The starting design is an 88-residue minibinder modelled against a STAS domain-containing protein from Streptomyces. All structures and effects on binding are computed, not measured.

Target sequence: MAFDISLGINGSTTVVRLEGELNDREVQSLRRVVDQAVAQGPRRLVVDVHALDALVPAGLRCLAFAQQHLPATSHIVIEGASPVLHDRLRLAGLDRSMTIVVRDEQLVGV

Starting design: GRYVAKVRTTDYKEAVKLMALNLERFLSPEDAELFRKALSGVSPDDPDAVLNVIIRIMAERGMSGYPVYKASKDGVVQIAEIEIEYLN

Predicted starting complex, target first:
């Protein structure tokens, strides 16, 4: 299954969308997107994971890096987290600095 | 007059899909719900129909446009840009 990473920018909001399985081969692509997202200096960074099936530990560290490199006035939201991803973010302590919205509503066909 | 979108892209169906997904995240929770309801009335496989919903919401909210990017092996590439304009 192909994976995909996309970046959206509008005003002070930046969206990073992750699709599929992000294995070790894809971590560099995620890092480049995260670097570009952080460089935008957004007040709100949305990581859209509604279509994310798997994320290796190195990928989780990329998200932690984004948190470390944005100012305290910026807000990071993880939208559409699976229960597994939610637990991993919580165990890493990232839920104290990020808003995590679990995957309760499914958008079929979009 | 009417609002139209200029969409510059090499993959129209994929671009419209990502534009819709990004727009939902740009909107307030209330507006995002209205957008989702409007999208439920069109086929997600019909990019023109989806784009018409996008245009309507963007016009109503005064949004001017935004680019869409994807990661590739060689970097982060802009794959599309939407701009809304009013035709007299």
């Amino acid at each position: 299954m192909a994976f995909d990473i996309s970046l959206g920018i509008n005003g002070s909001t930046t969206v990073v969308r992750l699709e599929g399985e992000l294995n070790d081969r894809e971590v560099q692509s995620l890092r480049r997107v995260v670097d570009q997202a952080v460089a935008q200096g957004p007040r709100r960074l949305v990581v859209d994971v509604h279509a994310l099936d798997a994320l290796v530990p190195a990928g989780l560290r990329c998200l932690a890096f984004a948190q470390q490199h944005l100012p305290a006035t910026s807000h990071i939201v993880i939208e559409g987290a699976s229960p597994v991803l939610h637990d991993r973010l919580r165990l890493a302590g990232l839920d104290r600095s990020m808003t995590i919205v679990v995957r309760d509503e499914q958008l079929v066909g979009v | 007059g009417r609002y139209v979108a200029k969409v510059r892209t090499t993959d129209y169906k994929e671009a419209v899909k990502l534009m819709a997904l990004n727009l939902e995240r740009f909107l307030s929770p209330e507006d995002a719900e209205l957008f989702r309801k409007a999208l439920s009335g069109v086929s997600p496989d019909d990019p023109d129909a989806v784009l018409n919903v996008i245009i309507r919401i963007m016009a109503e909210r005064g949004m001017s446009g935004y680019p869409v990017y994807k990661a590739s092996k060689d970097g982060v590439v802009q794959i599309a840009e939407i701009e809304i304009e009013y035709l007299n």

Strand 2 of the binder pairs with the edge of the target's sheet, through backbone hydrogen bonds from Y69 to target L7 and from A71 to target I5. Helix 1 lies across the sheet's face, where binder F26 rests on target G8, I9, N10, T13 and V15. Binder V76, in strand 3, meets a target helix. Every mutation is in the binder, and each variant is made from and compared with the running best.

## Variant 1: L21F+R25L

In helix 1, binder L21 rests against target R17. Binder R25 lies over target V15 and V46 and forms salt bridges with D48 and E79. Upon L21F+R25L, the complex is predicted to form far less readily. The variant cannot be placed reliably on the target, so contacts offer no explanation and neither mutation can be singled out. The starting design remains the running best.

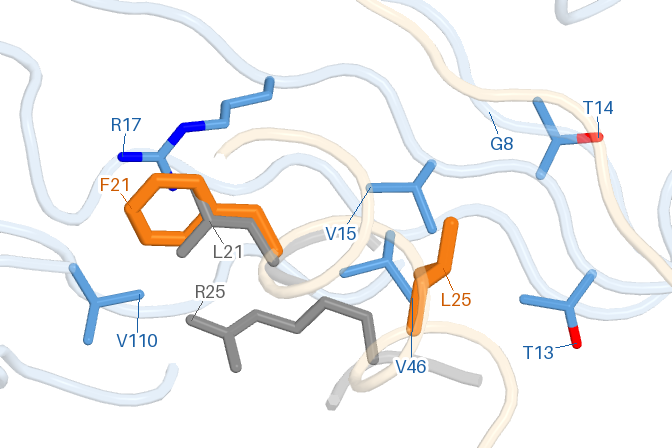
L21F+R25L overlaid on the earlier pose near target V15, R17 and V46, with old side chains in gray, new ones in orange and target residues in blue. Here and below, any dashes link polar atoms that lie close in one sampled model; the text counts only contacts that most of the models share.

## Variant 2: R25S

Besides its salt bridges, binder R25 hydrogen-bonds to target H50 and sits near the like-charged target R17. Predicted affinity after R25S is essentially unchanged, and the mutation is not kept. Serine retains contact with target V15 and a backbone hydrogen bond to R44, while binder L21 and N22 gain hydrogen bonds to target R17. These gains, with relief of charge repulsion, may offset the lost salt bridges.

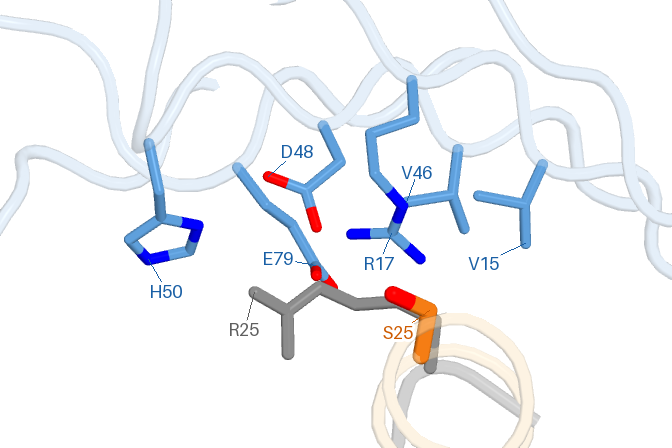
R25S among target V15, R17, V46, D48, H50 and E79.

## Variant 3: V76Y

Binder V76 nestles against R32, V33 and Q36 of the target helix. When evaluated, V76Y hurts modelled binding, so valine stays. No dependable pose emerges. Tyrosine may be too large for a site that accommodates a compact, branched side chain.

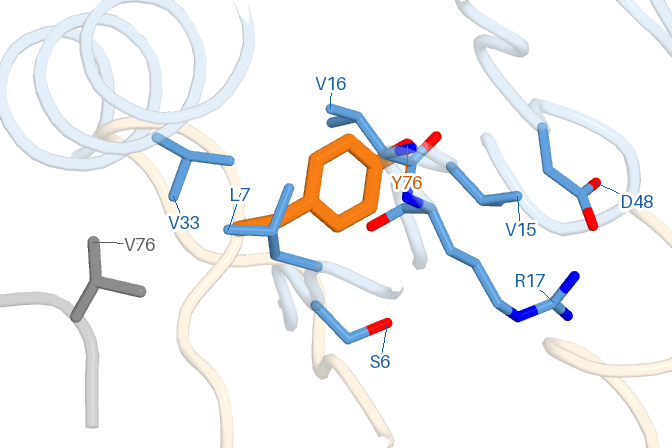
V76Y overlaid on the earlier pose, with target residues including L7, V15 and V33.

## Variant 4: R25Y

Binder R25 spans both the hydrophobic target pair V15 and V46 and the acidic pair D48 and E79. Upon R25Y, the complex is predicted to form far more readily, and this variant becomes the running best. Tyrosine lies against all four residues, hydrogen-bonds to target D48 and keeps the backbone bond to R44. Binder L21 and N22 again gain hydrogen bonds to target R17. Because serine also allows those bonds and removes the charge, the advantage probably comes from the ring's broad packing and its hydroxyl's reach to D48.

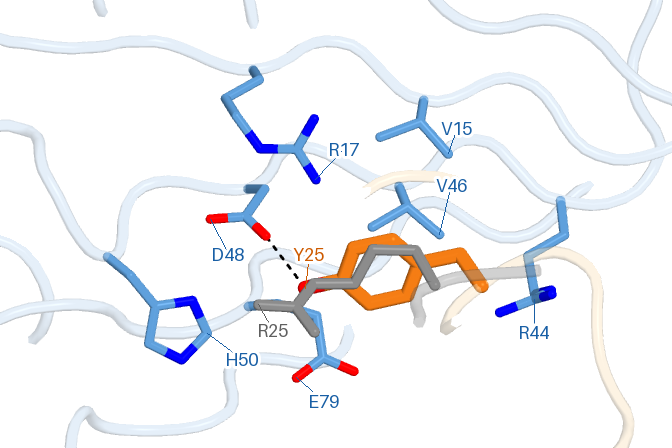
R25Y with target V15, R44, V46, D48 and E79.

## Variant 5: K17R

Binder K17, in helix 1, forms a salt bridge with target E19. Computed affinity after K17R is improved, and the mutation joins R25Y in the running best. The salt bridge persists, and the only new feature is that binder E14 sits near the like-charged target E19, which does not explain a gain. Arginine's flat guanidinium group may pair with the carboxylate in a better geometry.

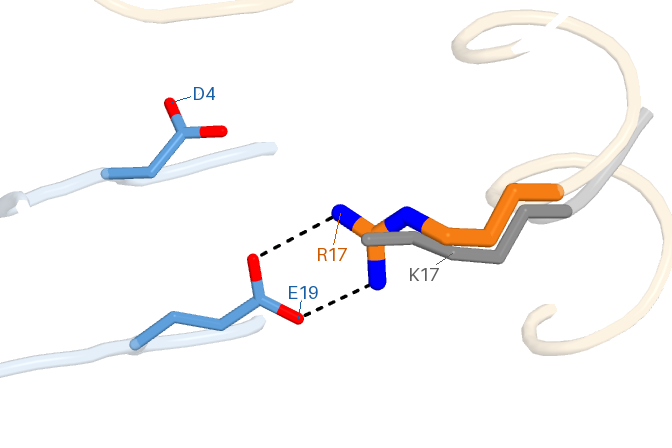
K17R beside target D4 and E19.

## Variant 6: K70W

Binder K70, in strand 2, lies along target D4 and forms a salt bridge with it. In the computed evaluation, K70W hurts binding greatly and is dropped. The pose shifts, and tryptophan only grazes target L7. Binder A71 loses its backbone pairing with target I5, F26 leaves target G8, and V76 leaves target R32. Trading a charge pair for a bulky ring appears to unsettle the strand pairing.

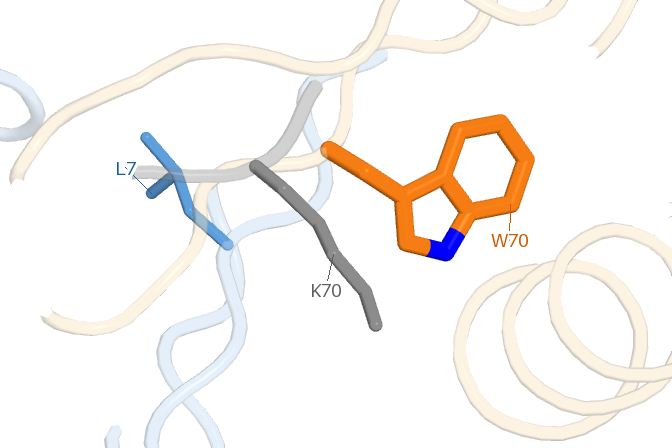
K70W near target L7, with the earlier binder overlaid on the new pose.

## Variant 7: Y69W+K73W

Binder Y69 pairs with the backbone of target L7 and rests on L7 and I9, while loop residue K73 makes a backbone hydrogen bond to target R32. Upon Y69W+K73W, the complex is expected to form far less readily, and neither mutation is kept. The binder's placement is too uncertain to assign contacts. Added bulk in or near the paired strand could be responsible, but the two effects cannot be separated.

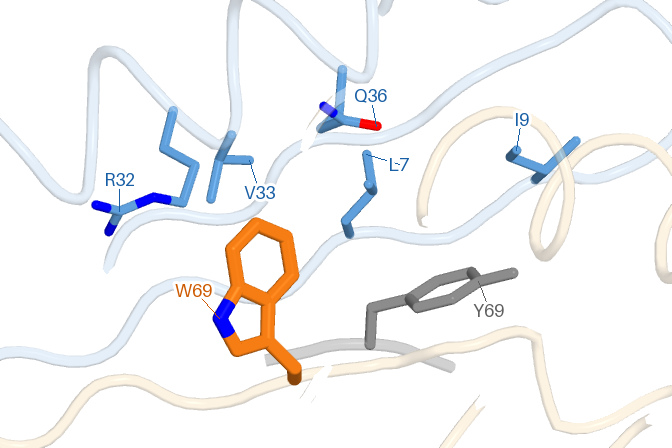
Y69W with target L7, I9, R32, V33 and Q36.

## Variant 8: Y25N

Binder Y25 covers target V15, V46, D48 and E79. Predicted affinity after Y25N is sharply reduced, so tyrosine stays. Asparagine still touches both valines and hydrogen-bonds to target D48, but no longer packs against D48 or E79. The bonds from binder L21 and N22 to target R17 also disappear. A hydrogen bond to D48 therefore seems insufficient without the ring's surface.

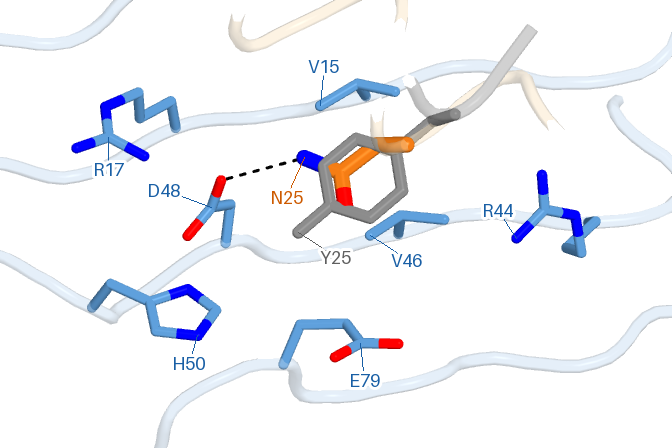
Y25N among target V15, R17, V46, D48 and E79.

## Variant 9: Y25K

Binder Y25 meets the acidic target residues D48 and E79 with an uncharged side chain. On evaluation, Y25K badly hurts modelled binding and is discarded. No trustworthy pose is available to interpret. A flexible lysine presumably cannot replace the ring's packing, despite its complementary charge.

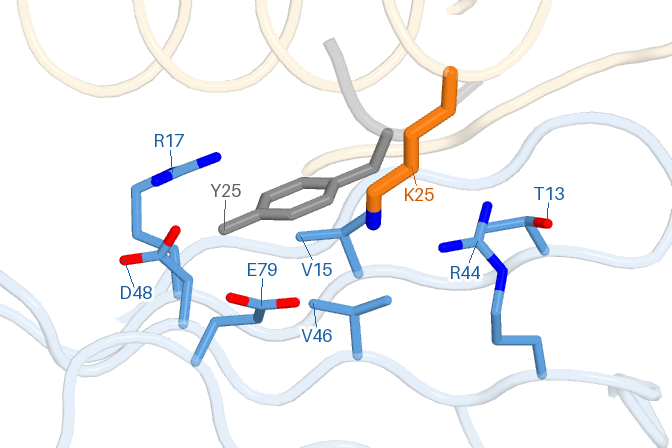
Y25K overlaid on the earlier pose near target V15, V46, D48 and E79.

## Variant 10: L21Q+K73N

Binder L21 leans on target R17 and makes a backbone hydrogen bond to it, and binder K73 has a backbone bond to target R32. Upon L21Q+K73N, the complex is predicted to form less readily, and the running best stands. Q21 preserves both contacts, N73 only brushes target R32, and binder K70 gains contact with target S6. The cost may reflect the lost loop bond, greater polarity at position 21, or both.

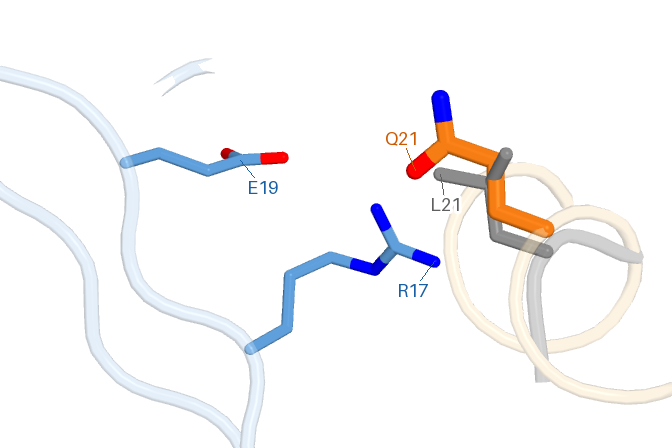
L21Q beside target R17 and E19.

## Variant 11: G75K

Binder G75 lies in a loop, in marginal contact with target R32. Modelled affinity after G75K is about the same, and glycine is retained. Lysine's contact with R32 is equally slight, suggesting that this side chain lies outside the working interface.

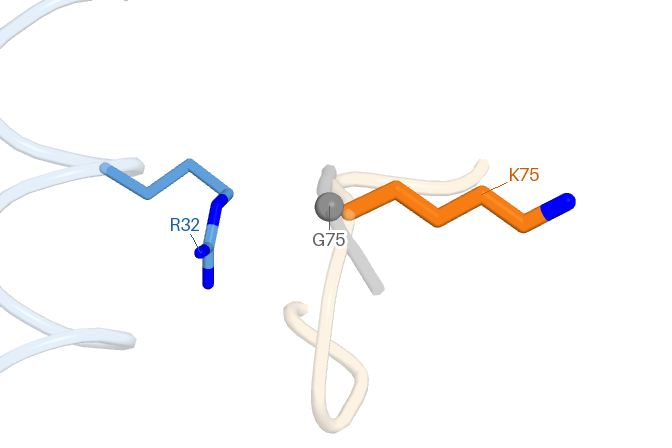
G75K near target R32.

## Variant 12: Y66F+D74K

Binder Y66, in strand 2, rests on target N10, while loop residue D74 skims target R32. Evaluated together, Y66F+D74K help predicted binding, and both join R25Y+K17R in the running best. F66 keeps the contact with N10, and K74 has no consistent partner on the target. Binder K70 gains contact with target S6, and S72 recovers a backbone hydrogen bond to target R32 that is present in the starting design. The strand and loop may settle more closely, though neither mutation can be credited alone.

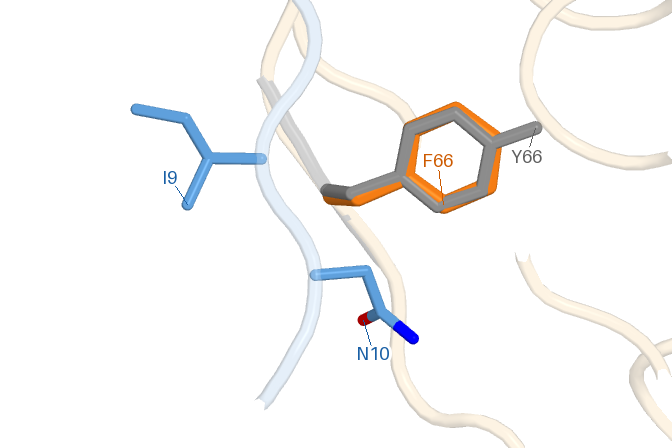
Y66F beside target I9 and N10.

## Variant 13: R2E+L18H

Binder R2, in strand 1, has no lasting contact with the target, and L18, in helix 1, sits on target S6. Predicted affinity after R2E+L18H is greatly reduced, and the pair is dropped. E2 likewise finds no partner, while H18 stays on target S6 and hydrogen-bonds to it and to D4. Binder R17 gains a salt bridge to target D4 but approaches the target's own R17, which loses its bonds to binder L21 and N22. This rearrangement may cost more than the new bonds return, although an effect of R2E cannot be excluded.

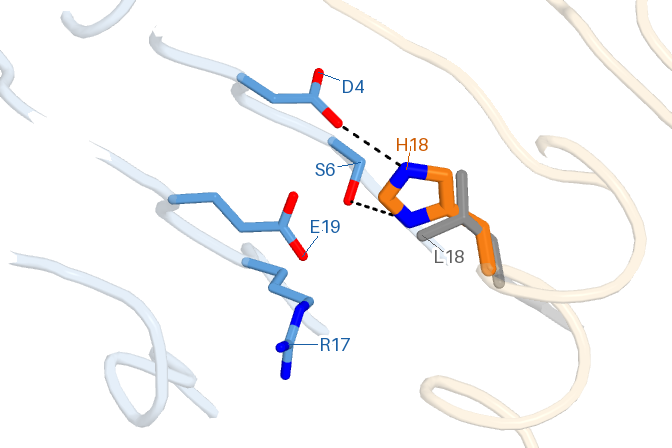
L18H with target D4, S6, R17 and E19.

## Variant 14: N22H+Y25L

Binder N22 hydrogen-bonds to target R17, and binder Y25 to target D48. The evaluation of N22H+Y25L predicts severe harm to binding, so neither is carried forward. H22 lies against target S6, L7, G8 and V15, bonding to S6 and the G8 backbone. L25 keeps much of tyrosine's packing but loses target E79 and the hydrogen bond to D48. Binder L21 also loses its bond to target R17, and F66 leaves target N10. Removing tyrosine is a plausible cause, given the single mutations at that position, but N22H may contribute.

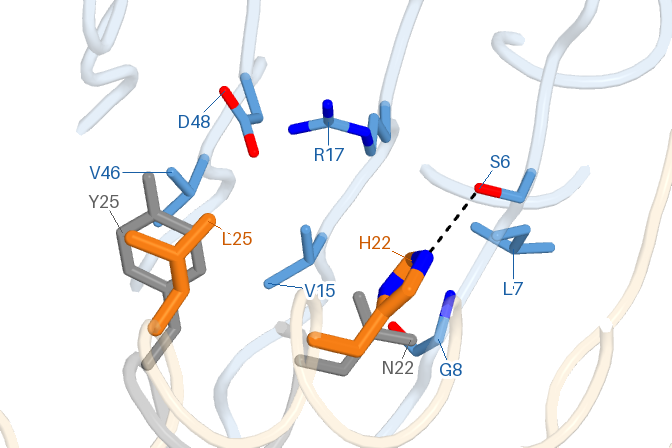
N22H+Y25L among target S6, G8, V15, R17, V46 and D48.

## Variant 15: S72T

Binder S72 makes a backbone hydrogen bond to target R32 from the loop after strand 2. Upon S72T, the complex is expected to form about as readily, and serine stays. Threonine makes only glancing contact with target S29 and R32, which suggests that this hydrogen bond contributes little by itself.

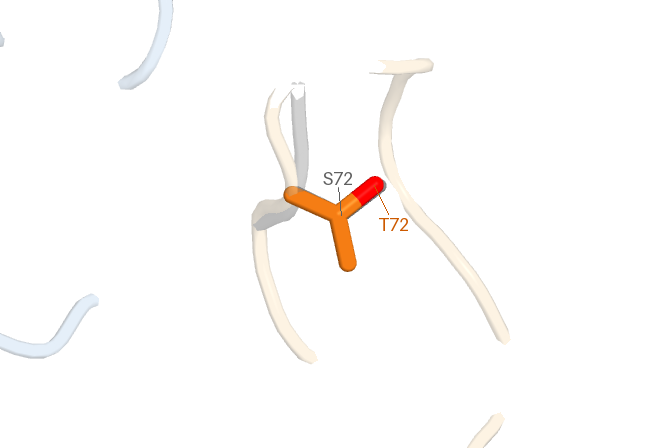
Close-up of S72T, with no target residue near enough to be drawn.

## Variant 16: Y25R

Y25R restores the starting residue where binder Y25 lies across target V15, V46, D48 and E79. Computed affinity after this mutation is much reduced, and tyrosine is kept. Arginine regains its salt bridges to D48 and E79, but the packing against E79 is lost. Target R17 loses its bonds to binder L21 and N22 and lies near the like-charged binder R17. As in variant 4, the site appears to prefer a neutral ring to charge pairing.

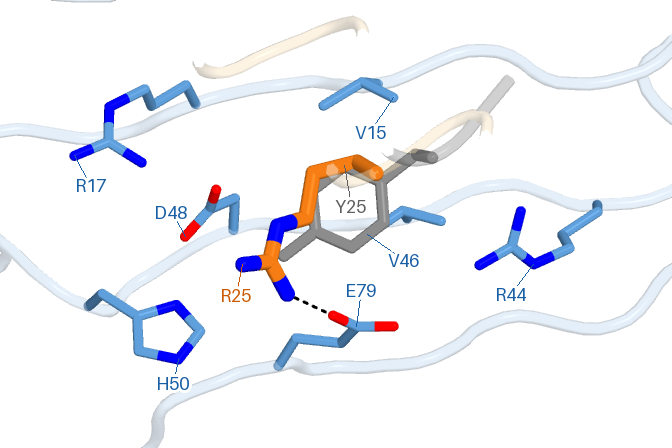
Y25R among target V15, R17, V46, D48 and E79.

## The final design

The best design overall is variant 12, which carries K17R+R25Y+Y66F+D74K. It is predicted to bind far better than the starting design, and its interface is modelled with confidence.

Final design: GRYVAKVRTTDYKEAVRLMALNLEYFLSPEDAELFRKALSGVSPDDPDAVLNVIIRIMAERGMSGFPVYKASKKGVVQIAEIEIEYLN

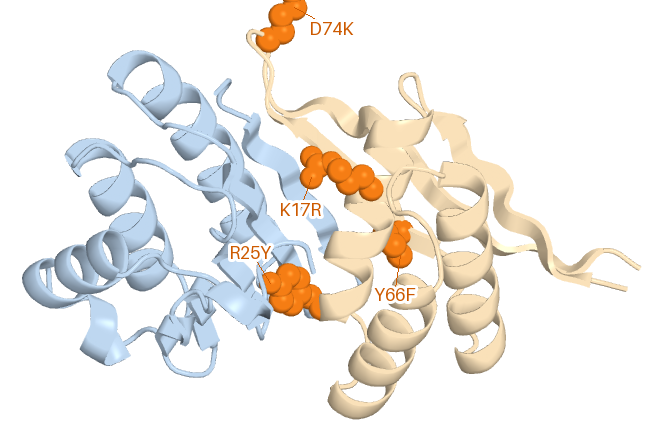
The final complex, with the target in pale blue, the binder in pale orange and side chains that differ from the start as orange spheres.

## What the target wants from a binder

The predictions favor a helix across the face of the target's sheet and a strand paired with its edge. The clearest preference is for tyrosine at binder position 25, covering target V15, V46, D48 and E79 and hydrogen-bonding to D48. Asparagine, lysine and arginine all fare far worse there. At binder position 17, opposite target E19, arginine is favored over lysine. The best design also keeps L18 on target S6, L21 and N22 on target R17, and F26 on the sheet, although none is tested alone.

Along the strand, the predictions favor preserving the backbone pairing of binder Y69 and A71, with lysine at position 70 facing target D4. A compact valine at position 76 suits the target helix, and F66 and K74 are supported only as a pair. Loop positions 72 and 75 tolerate the substitutions tried.

The predictions argue against tryptophan at position 70 and tyrosine at 76, and more tentatively against tryptophans at 69 and 73. They also discourage trading established packing for extra hydrogen bonds or salt bridges, since several variants gain such bonds and still lose much of their predicted affinity.